# Nanobody design against a SpoVG family protein

The target was a SpoVG family protein from Eubacteriales.

Target sequence, possibly a single domain of the protein: MATTVAARIDRLNNDDSKTKAYATLTINDAFAIHGVRLIQGKNGLFASMPSRTVTNEQGETEYVPFANPITKEASDAVRTCLVNAYNEAVEAQSEFNDMLNSDIEEVPDEEEPLTQSM

Starting nanobody, numbered sequentially rather than by an antibody scheme: QVQLVESGGGSVQAGGSLRLSCAASGVGSNYEAMGWFRQAPGKQREFVAAINVVKKRKYYADSVKGRFTITRDNAKNTMYLQMDSLKPEDTAVYYCNAKLYRSEDHYDYYWGQGTQVTVSS

Structure prediction before any mutation:
Amino acid sequence: MATTVAARIDRLNNDDSKTKAYATLTINDAFAIHGVRLIQGKNGLFASMPSRTVTNEQGETEYVPFANPITKEASDAVRTCLVNAYNEAVEAQSEFNDMLNSDIEEVPDEEEPLTQSM
Amino acid sequence: QVQLVESGGGSVQAGGSLRLSCAASGVGSNYEAMGWFRQAPGKQREFVAAINVVKKRKYYADSVKGRFTITRDNAKNTMYLQMDSLKPEDTAVYYCNAKLYRSEDHYDYYWGQGTQVTVSS
Repeated sequence: MATTVAARIDRLNNDDSKTKAYATLTINDAFAIHGVRLIQGKNGLFASMPSRTVTNEQGETEYVPFANPITKEASDAVRTCLVNAYNEAVEAQSEFNDMLNSDIEEVPDEEEPLTQSM
Repeated sequence: QVQLVESGGGSVQAGGSLRLSCAASGVGSNYEAMGWFRQAPGKQREFVAAINVVKKRKYYADSVKGRFTITRDNAKNTMYLQMDSLKPEDTAVYYCNAKLYRSEDHYDYYWGQGTQVTVSS
């Protein structure tokens, strides 16, 4: 059976950090991995799994993931679905901002007083 | 730490009504805007409705004007979408989202997990 993966963007960053998004990855419609990050690297975007840090024998910091794909097919599927979800979220974010900045006729918020000068 | 949770989805017959809720947790009062998007199978996610909290304005997609009403309860940090006169074309997963001010020139955008709405002929 092939492993199915799906991704949902929980948060988009809008700053200059290398972490572009936070996501939840769903495996076989049954397990979720929270705290997945989409990181801008030198060779493009890559997925960073939730991890712990350890110090190796040379005193260097290493990251040990709590969960990770273990086949090339699974790794490629995870990256593809995360990148696709990210691009879709960025497009929706742009549309949202365009709408909010437009001069299109709007209905005032219902919480706003309507009776000041009747 | 911010989470958006949608609820209220389900199945209805054409002409029926549903009310979606989006509850926000882990937030203060730094909302700039909140809204609803939807995505049908095989289609791009599309805008449905929004509230600009700063300008105190509401926005609707042309396809839902007159049928859908967005409201917000500031005390509960909850946004609602009342959907009336539902059509099969409204079948989609509905996502709430929020734009939060973080600092100068920086905003964070959050998305919920989605709730399924199915409208039968």

Every structure and binding effect described here was computed, not measured.

## 1. Asn97Gly + Tyr109Arg

The calculation strongly disfavored Asn97Gly + Tyr109Arg, and no reliable complex emerged. In the parent sequence, these CDR3 residues lay against a target helix. Binder Asn97 touched target Phe96, while binder Tyr109 rested on target Gln93 and Asn97, hydrogen-bonded to the latter, and paired its backbone with target Leu12. Losing a side chain beside Phe96 or bringing a charge into this uncharged patch could each have been responsible.

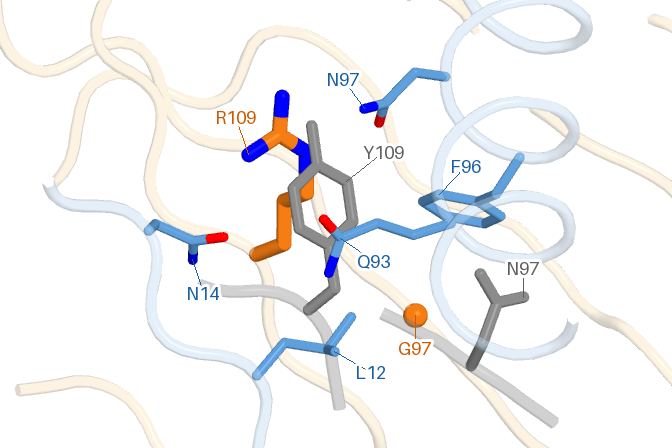
Asn97Gly + Tyr109Arg near target Leu12, Gln93, Phe96 and Asn97, with old side chains in gray, new ones in orange and target residues in blue. Each close-up shows one of several predicted models, with close polar atoms joined by dashes; the discussion ignores those that don't recur across predictions.

## 2. Tyr59Phe

Tyr59Phe, in CDR2, had an essentially neutral predicted effect, and the parent sequence was retained. Removing the hydroxyl eliminated hydrogen bonds to target Glu106 and the backbone of target Leu100, but the ring still lay against target Met99, Leu100 and Glu106. This suggested that the packing mattered more than the hydrogen bonds.

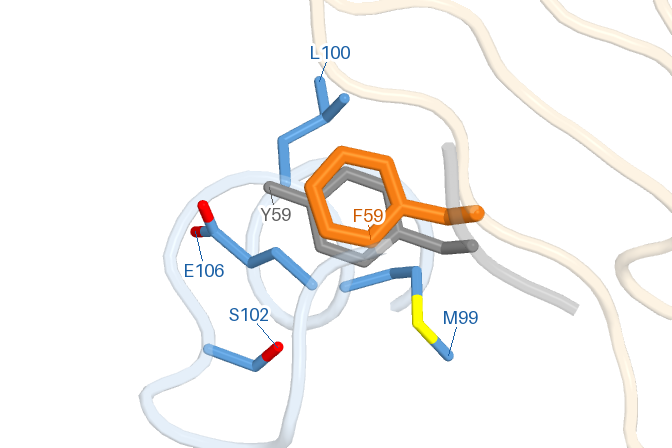
Tyr59Phe beside target Met99, Leu100 and Glu106.

## 3. Tyr59Gly + Asp108Glu

The predicted effect of Tyr59Gly + Asp108Glu was negative. Glycine gave up the ring's contacts with target Met99, Leu100 and Glu106, and only grazed target Ile104. In CDR3, Glu108 preserved the salt bridge to target Arg11 and also packed against it, although binder Tyr110 lost its hydrogen bond to that arginine. The missing ring seemed the likelier cause, given that phenylalanine had been tolerated, but the mutations were not tested separately.

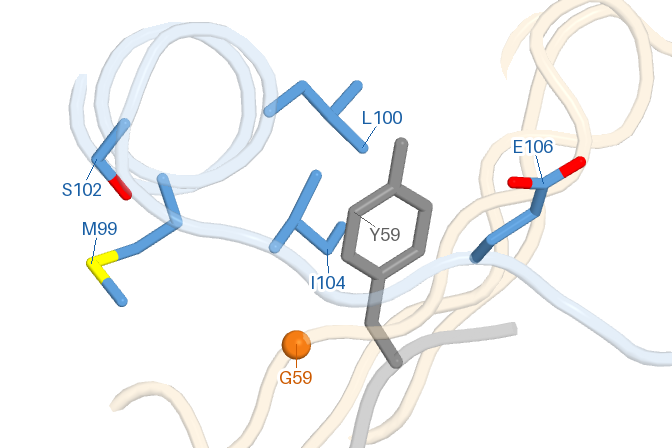
Tyr59Gly with target Met99, Leu100, Ile104 and Glu106.

## 4. Gly35Tyr + Tyr110Trp

Gly35Tyr + Tyr110Trp was heavily disfavored by the calculation, which could not place the nanobody with confidence. Gly35, in CDR1, had sat just within reach of target Phe96, and Tyr110, in CDR3, had packed against and hydrogen-bonded to target Arg11. Both replacements added bulk. A tyrosine at 35 may have crowded Phe96, though the tryptophan could also have fitted poorly.

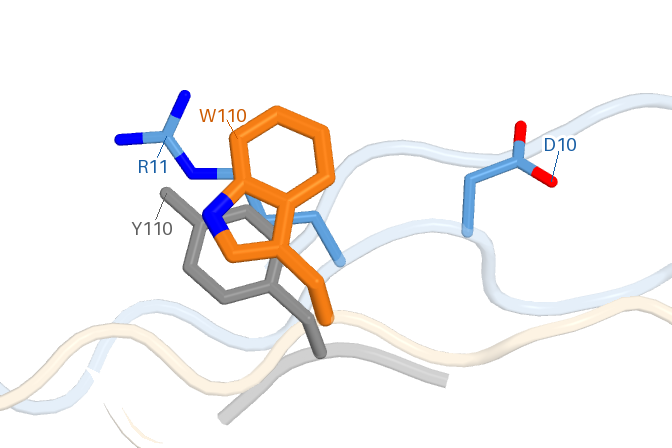
Tyr110Trp next to target Asp10 and Arg11.

## 5. Lys58Arg + Tyr110Pro

For Lys58Arg + Tyr110Pro, the predicted effect was negative. In CDR2, Arg58 kept the backbone hydrogen bond to target Val107 and the contact with target Asp109, but lacked the lysine's salt bridge to target Glu110. Pro110 made only glancing contact with target Asp10 and Arg11, where tyrosine had engaged Arg11 firmly. Proline also restricts the backbone and has no amide hydrogen, so it may have suited poorly a stretch of CDR3 that paired with a target strand.

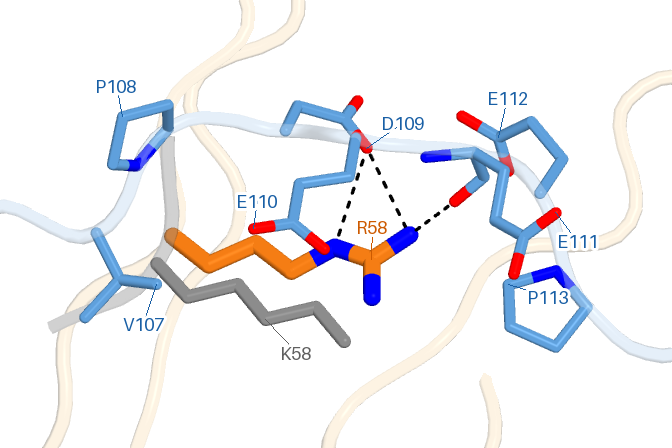
Lys58Arg alongside target Val107, Asp109 and Glu110.

## 6. Arg57Ser + Asp105Glu

The calculation neither favored nor disfavored Arg57Ser + Asp105Glu, so the parent sequence stood. Ser57, in CDR2, still touched target Glu106 but could not form the arginine's salt bridge. Position 105, in CDR3, merely brushed target Asn14 with either acidic side chain. The salt bridge appeared dispensable, perhaps because a charge pair exposed to water gains little over its separately hydrated partners.

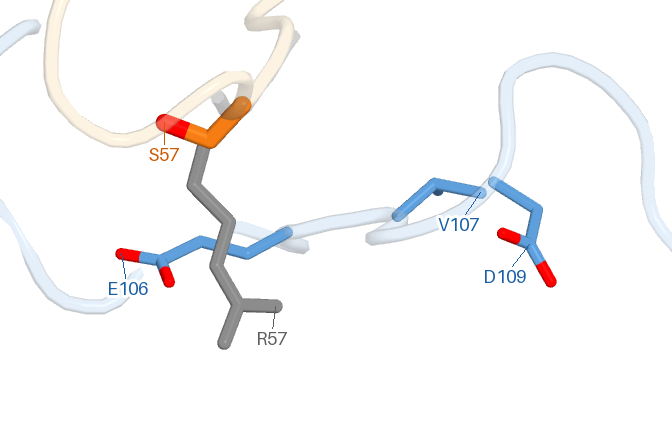
Arg57Ser near target Glu106, Val107 and Asp109.

## 7. Ala33Ile

Ala33Ile had a large negative predicted effect and left the binding mode unresolved. The methyl group of Ala33, in CDR1, had fitted against Phe96 and Leu100 on the target helix. Isoleucine matched their hydrophobic character, so its size and branching were the probable obstacles. The helix seemed to approach too closely to leave room for it.

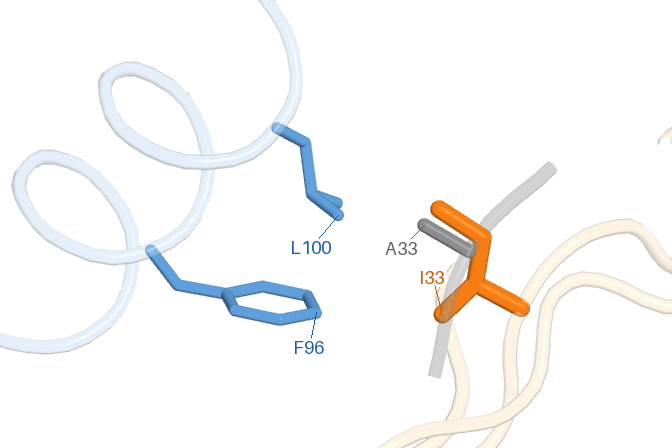
Ala33Ile facing target Phe96 and Leu100.

## 8. Ile51Thr + Tyr110Glu

Ile51Thr + Tyr110Glu was disfavored by the calculation. Ile51, in CDR2, had only skimmed target Asp109, and threonine made no persistent contact. Glu110 stayed against target Arg11 and replaced the tyrosine's hydrogen bond with a salt bridge, while a few contacts appeared elsewhere. The contacts therefore did not explain the decline. The loss of the aromatic ring, or a disturbance within the nanobody from the more polar threonine, might have contributed.

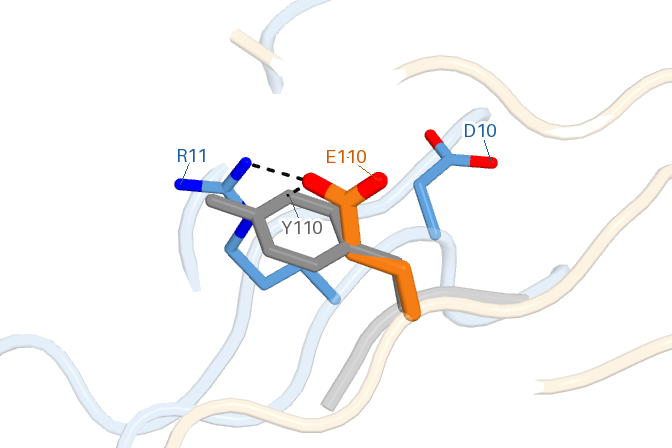
Tyr110Glu beside target Asp10 and Arg11.

## 9. Ala33Pro + Lys99Leu

The predicted effect of Ala33Pro + Lys99Leu was strongly negative, with no dependable model of the complex. The mutations altered the close fit of binder Ala33 against target Phe96 and Leu100, and removed the group through which Lys99, in CDR3, had hydrogen-bonded to target Asn97. The result was consistent with a tight space at position 33, although proline's backbone constraint or the lost hydrogen bond could also have mattered.

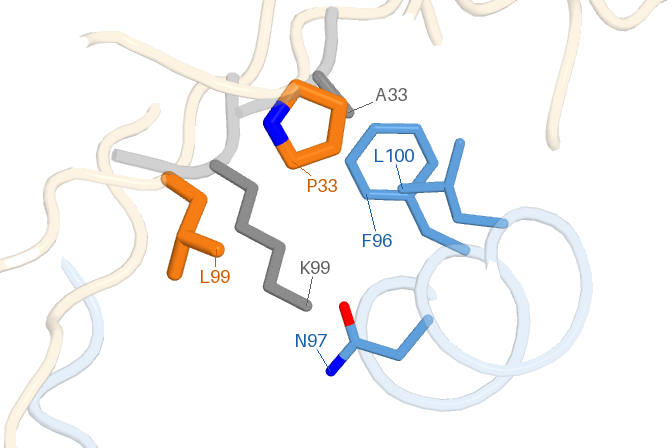
Ala33Pro + Lys99Leu near target Phe96, Asn97 and Leu100.

## 10. Ala33Arg + Asp105Asn

Ala33Arg + Asp105Asn was also sharply disfavored by the calculation, and its docking remained uncertain. Binder Asp105 had been marginal to the interface, near target Asn14, and had tolerated glutamate. Suspicion fell mainly on Arg33, a long, charged residue placed where alanine had met hydrophobic target Phe96 and Leu100. Every candidate with a larger residue at 33 had now lost its well-defined complex.

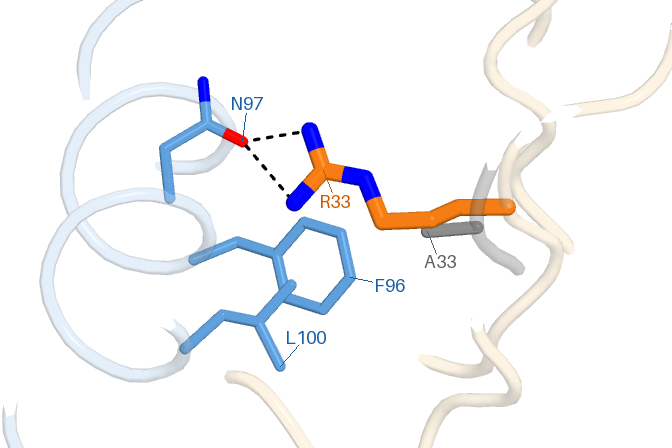
Ala33Arg with target Phe96, Asn97 and Leu100.

## 11. Asn97Phe

On its own, the binder mutation Asn97Phe had a negative predicted effect. The new ring kept the contact with target Phe96 and reached target Gln93, but binder Tyr110 no longer hydrogen-bonded to target Arg11. The extra bulk may have shifted CDR3, although the contacts gave no clear explanation. Added packing on the helix was not enough to improve the prediction.

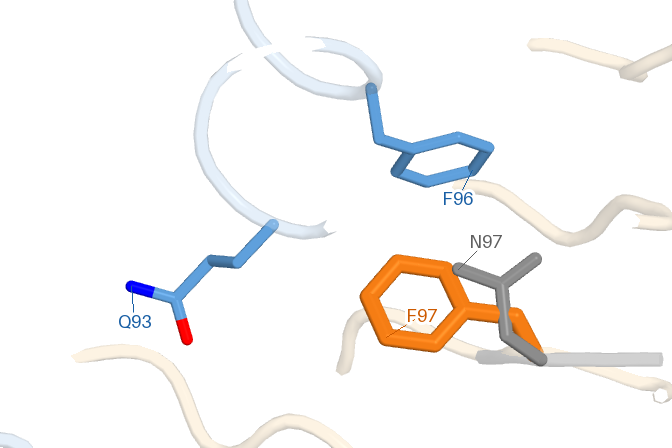
Binder Asn97Phe against target Gln93 and Phe96.

## 12. Tyr109Met

The calculation favored Tyr109Met, and this candidate became the parent sequence. Methionine kept the backbone pairing with target Leu12 and the contact with target Gln93, while trading the tyrosine's interactions with target Asn97 for packing on target Phe96. A flexible, nonpolar side chain plausibly fitted this space between strand and helix better than a rigid ring.

Elsewhere, binder Phe47 gained contact with target Phe96, binder Tyr60 met target Val107, and binder Arg45 formed a backbone hydrogen bond to target Glu88. The hydrogen bond from binder Tyr110 to target Arg11 disappeared here too, so its loss did not necessarily mean a poorer prediction.

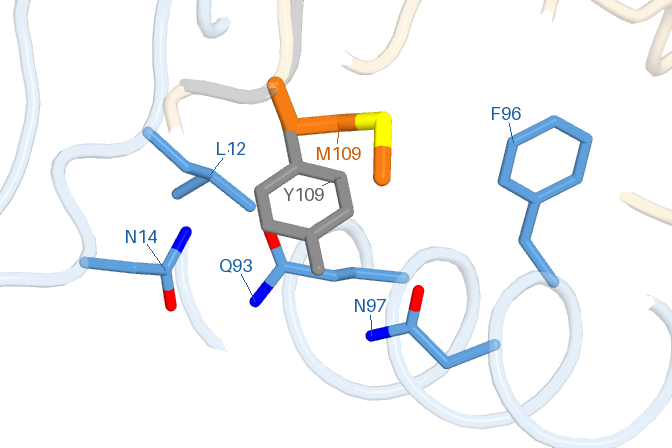
Tyr109Met among target Leu12, Gln93, Phe96 and Asn97.

## 13. Lys58Thr + His106Lys

Lys58Thr + His106Lys had a positive predicted effect, and both mutations joined Met109 in the parent sequence. Lys106, in CDR3, retained the histidine's contact with target Asp15 and added a salt bridge to target Asp16. A longer, reliably positive side chain seemed well suited to this acidic loop.

Thr58 made no lasting contact, whereas lysine had paired with the backbone of target Val107 and packed on Val107, Asp109 and Glu110. Binder Tyr60 also released target Val107, and binder Asn52 released target Leu100. Holding that part of the target's acidic tail appeared unnecessary, though the gain could not be assigned to either mutation alone.

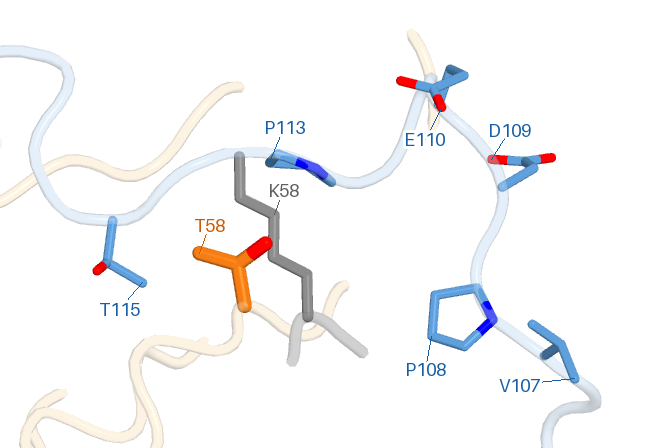
Lys58Thr near target Val107, Asp109 and Glu110.

## 14. Lys56Arg

Lys56Arg left the prediction about the same and was not carried forward. In the parent sequence, this CDR2 position no longer had a stable partner on the target, and arginine found none either. Binder Arg102 stopped packing against target Asp15, with no evident cost. Exchanging positive residues away from the interface would be expected to matter little.

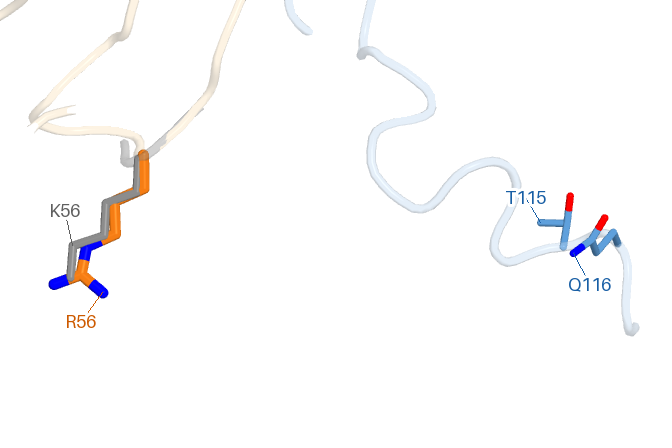
Lys56Arg with target Thr115 and Gln116.

## 15. Arg102Lys + Asp108Leu

Arg102Lys + Asp108Leu, both in CDR3, was favored by the calculation and became the next parent sequence. Lys102 kept the salt bridge to target Asp15, though it no longer packed against that residue, and avoided the arginine's close approach to the like-charged target Arg11. Leu108 gave up the aspartate's salt bridge to Arg11 and instead lay against target Arg11 and Asn13.

Polar residues such as arginine have nonpolar stems on which a leucine can rest. This packing, relief of charge repulsion, or both could have produced the gain.

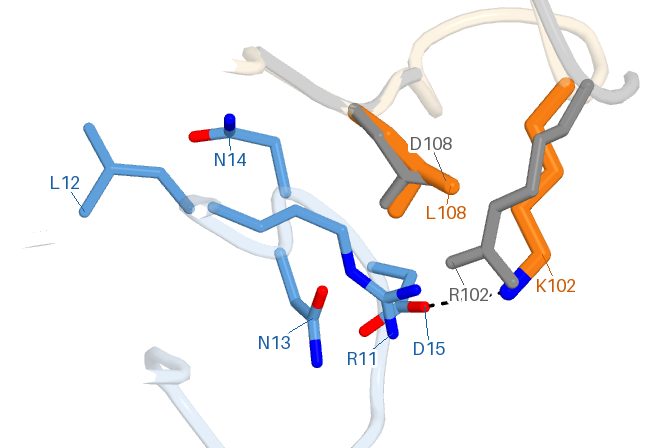
Arg102Lys + Asp108Leu along target Arg11, Asn13 and Asp15.

## 16. Gly35Ile

The calculation strongly disfavored Gly35Ile and found no convincing arrangement of the two proteins. Binder Gly35 had made only faint contact with target Phe96, but this mutation, made alone, showed that the position was sensitive. Together with the earlier candidate containing Tyr35, it suggested that glycine's role was to leave room for the target's aromatic ring.

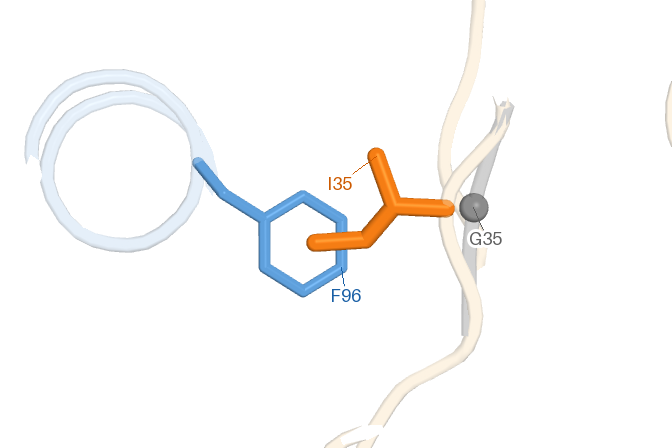
Gly35Ile, overlaid on the pose of the parent sequence, beside target Phe96.

## 17. Met34Glu + Met109Tyr

The predicted effect of Met34Glu + Met109Tyr was negative. Position 34, in CDR1, only grazed target Phe96 before and after. The restored Tyr109 hydrogen-bonded to target Asn97 and touched target Asn14, but lacked the methionine's contact with Phe96. Binder Asn97 also left Phe96 and hydrogen-bonded to target Gln93, while binder Tyr107 stopped packing on target Asn14 and Gln93.

Reduced coverage of Phe96 fitted the earlier preference for methionine. However, residue 34 usually points into a nanobody's core, where a charge could have carried its own cost.

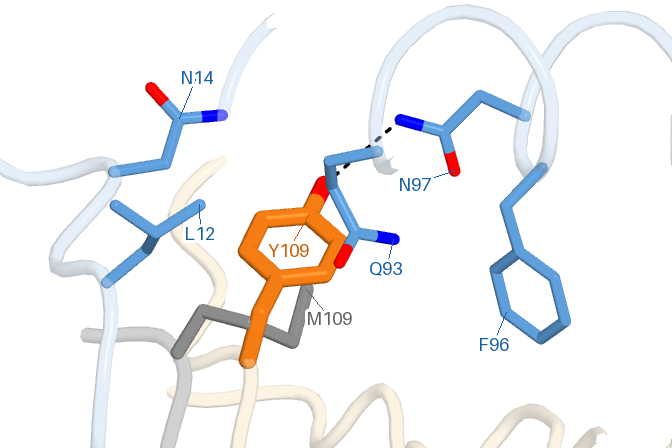
Met109Tyr near target Leu12, Asn14, Gln93, Phe96 and Asn97.

## 18. Leu108Ser + Met109Tyr

Leu108Ser + Met109Tyr had a large negative predicted effect, and the parent sequence was kept. Ser108 hydrogen-bonded to target Asn13 but lost the leucine's packing on target Arg11 and Asn13. Tyr109 again engaged target Asn97 instead of Phe96. Binder Tyr107 lost its packing on target Asn14 and Gln93, along with its hydrogen bond to target Asn97. The drop exceeded that of the preceding candidate, which also carried Tyr109, hinting that Leu108 mattered without isolating its contribution.

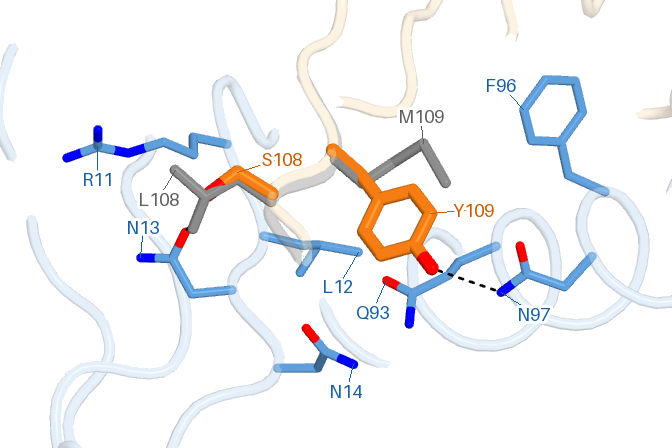
Leu108Ser + Met109Tyr with target Arg11, Asn13, Gln93, Phe96 and Asn97.

## The final design and what the predictions favored

The best design was candidate 15, carrying Lys58Thr + Arg102Lys + His106Lys + Asp108Leu + Tyr109Met. The calculation strongly favored it over the starting nanobody and modelled its interface with confidence.

Final sequence: QVQLVESGGGSVQAGGSLRLSCAASGVGSNYEAMGWFRQAPGKQREFVAAINVVKKRTYYADSVKGRFTITRDNAKNTMYLQMDSLKPEDTAVYYCNAKLYKSEDKYLMYWGQGTQVTVSS

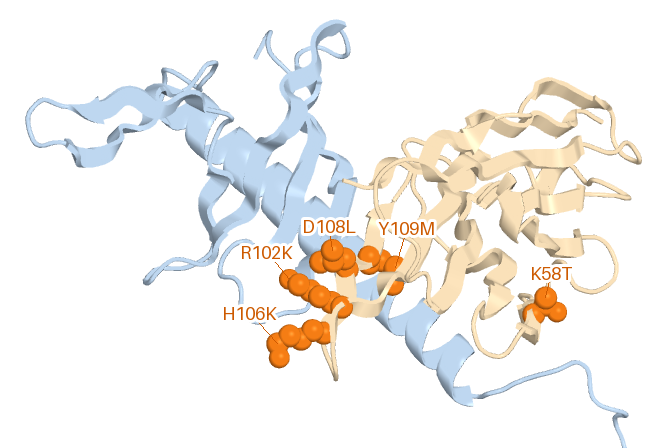
The whole final complex, with the target in pale blue, the binder in pale orange and side chains that differ from the start as orange spheres.

On the target helix, the predictions favored a close, largely nonpolar fit around Phe96 and its neighbors Ala92, Met99 and Leu100. Binder Phe37, Phe47 and Ala50 supplied part of that surface, with Ala33 and Gly35 apparently needing to stay small. Methionine was preferred to tyrosine at binder position 109, asparagine to phenylalanine at 97, and either tyrosine or phenylalanine served at 59.

Along the target strand, the favored design paired the backbones of binder Tyr107, Met109 and Trp111 with target Asn14, Leu12 and Asp10, respectively. Binder Leu108 and Tyr110 covered target Arg11, and lysines at binder positions 102 and 106 met target Asp15 and Asp16. The evidence for these side chains came from paired mutations and was less direct.

The predictions argued against bulk at binder positions 33 and 35, and against candidates that removed the aromatic ring at 59 or 110. They gave little reason to pursue salt bridges to the target's acidic tail, or to add hydrogen bonds at the expense of packing on target Phe96 and Arg11.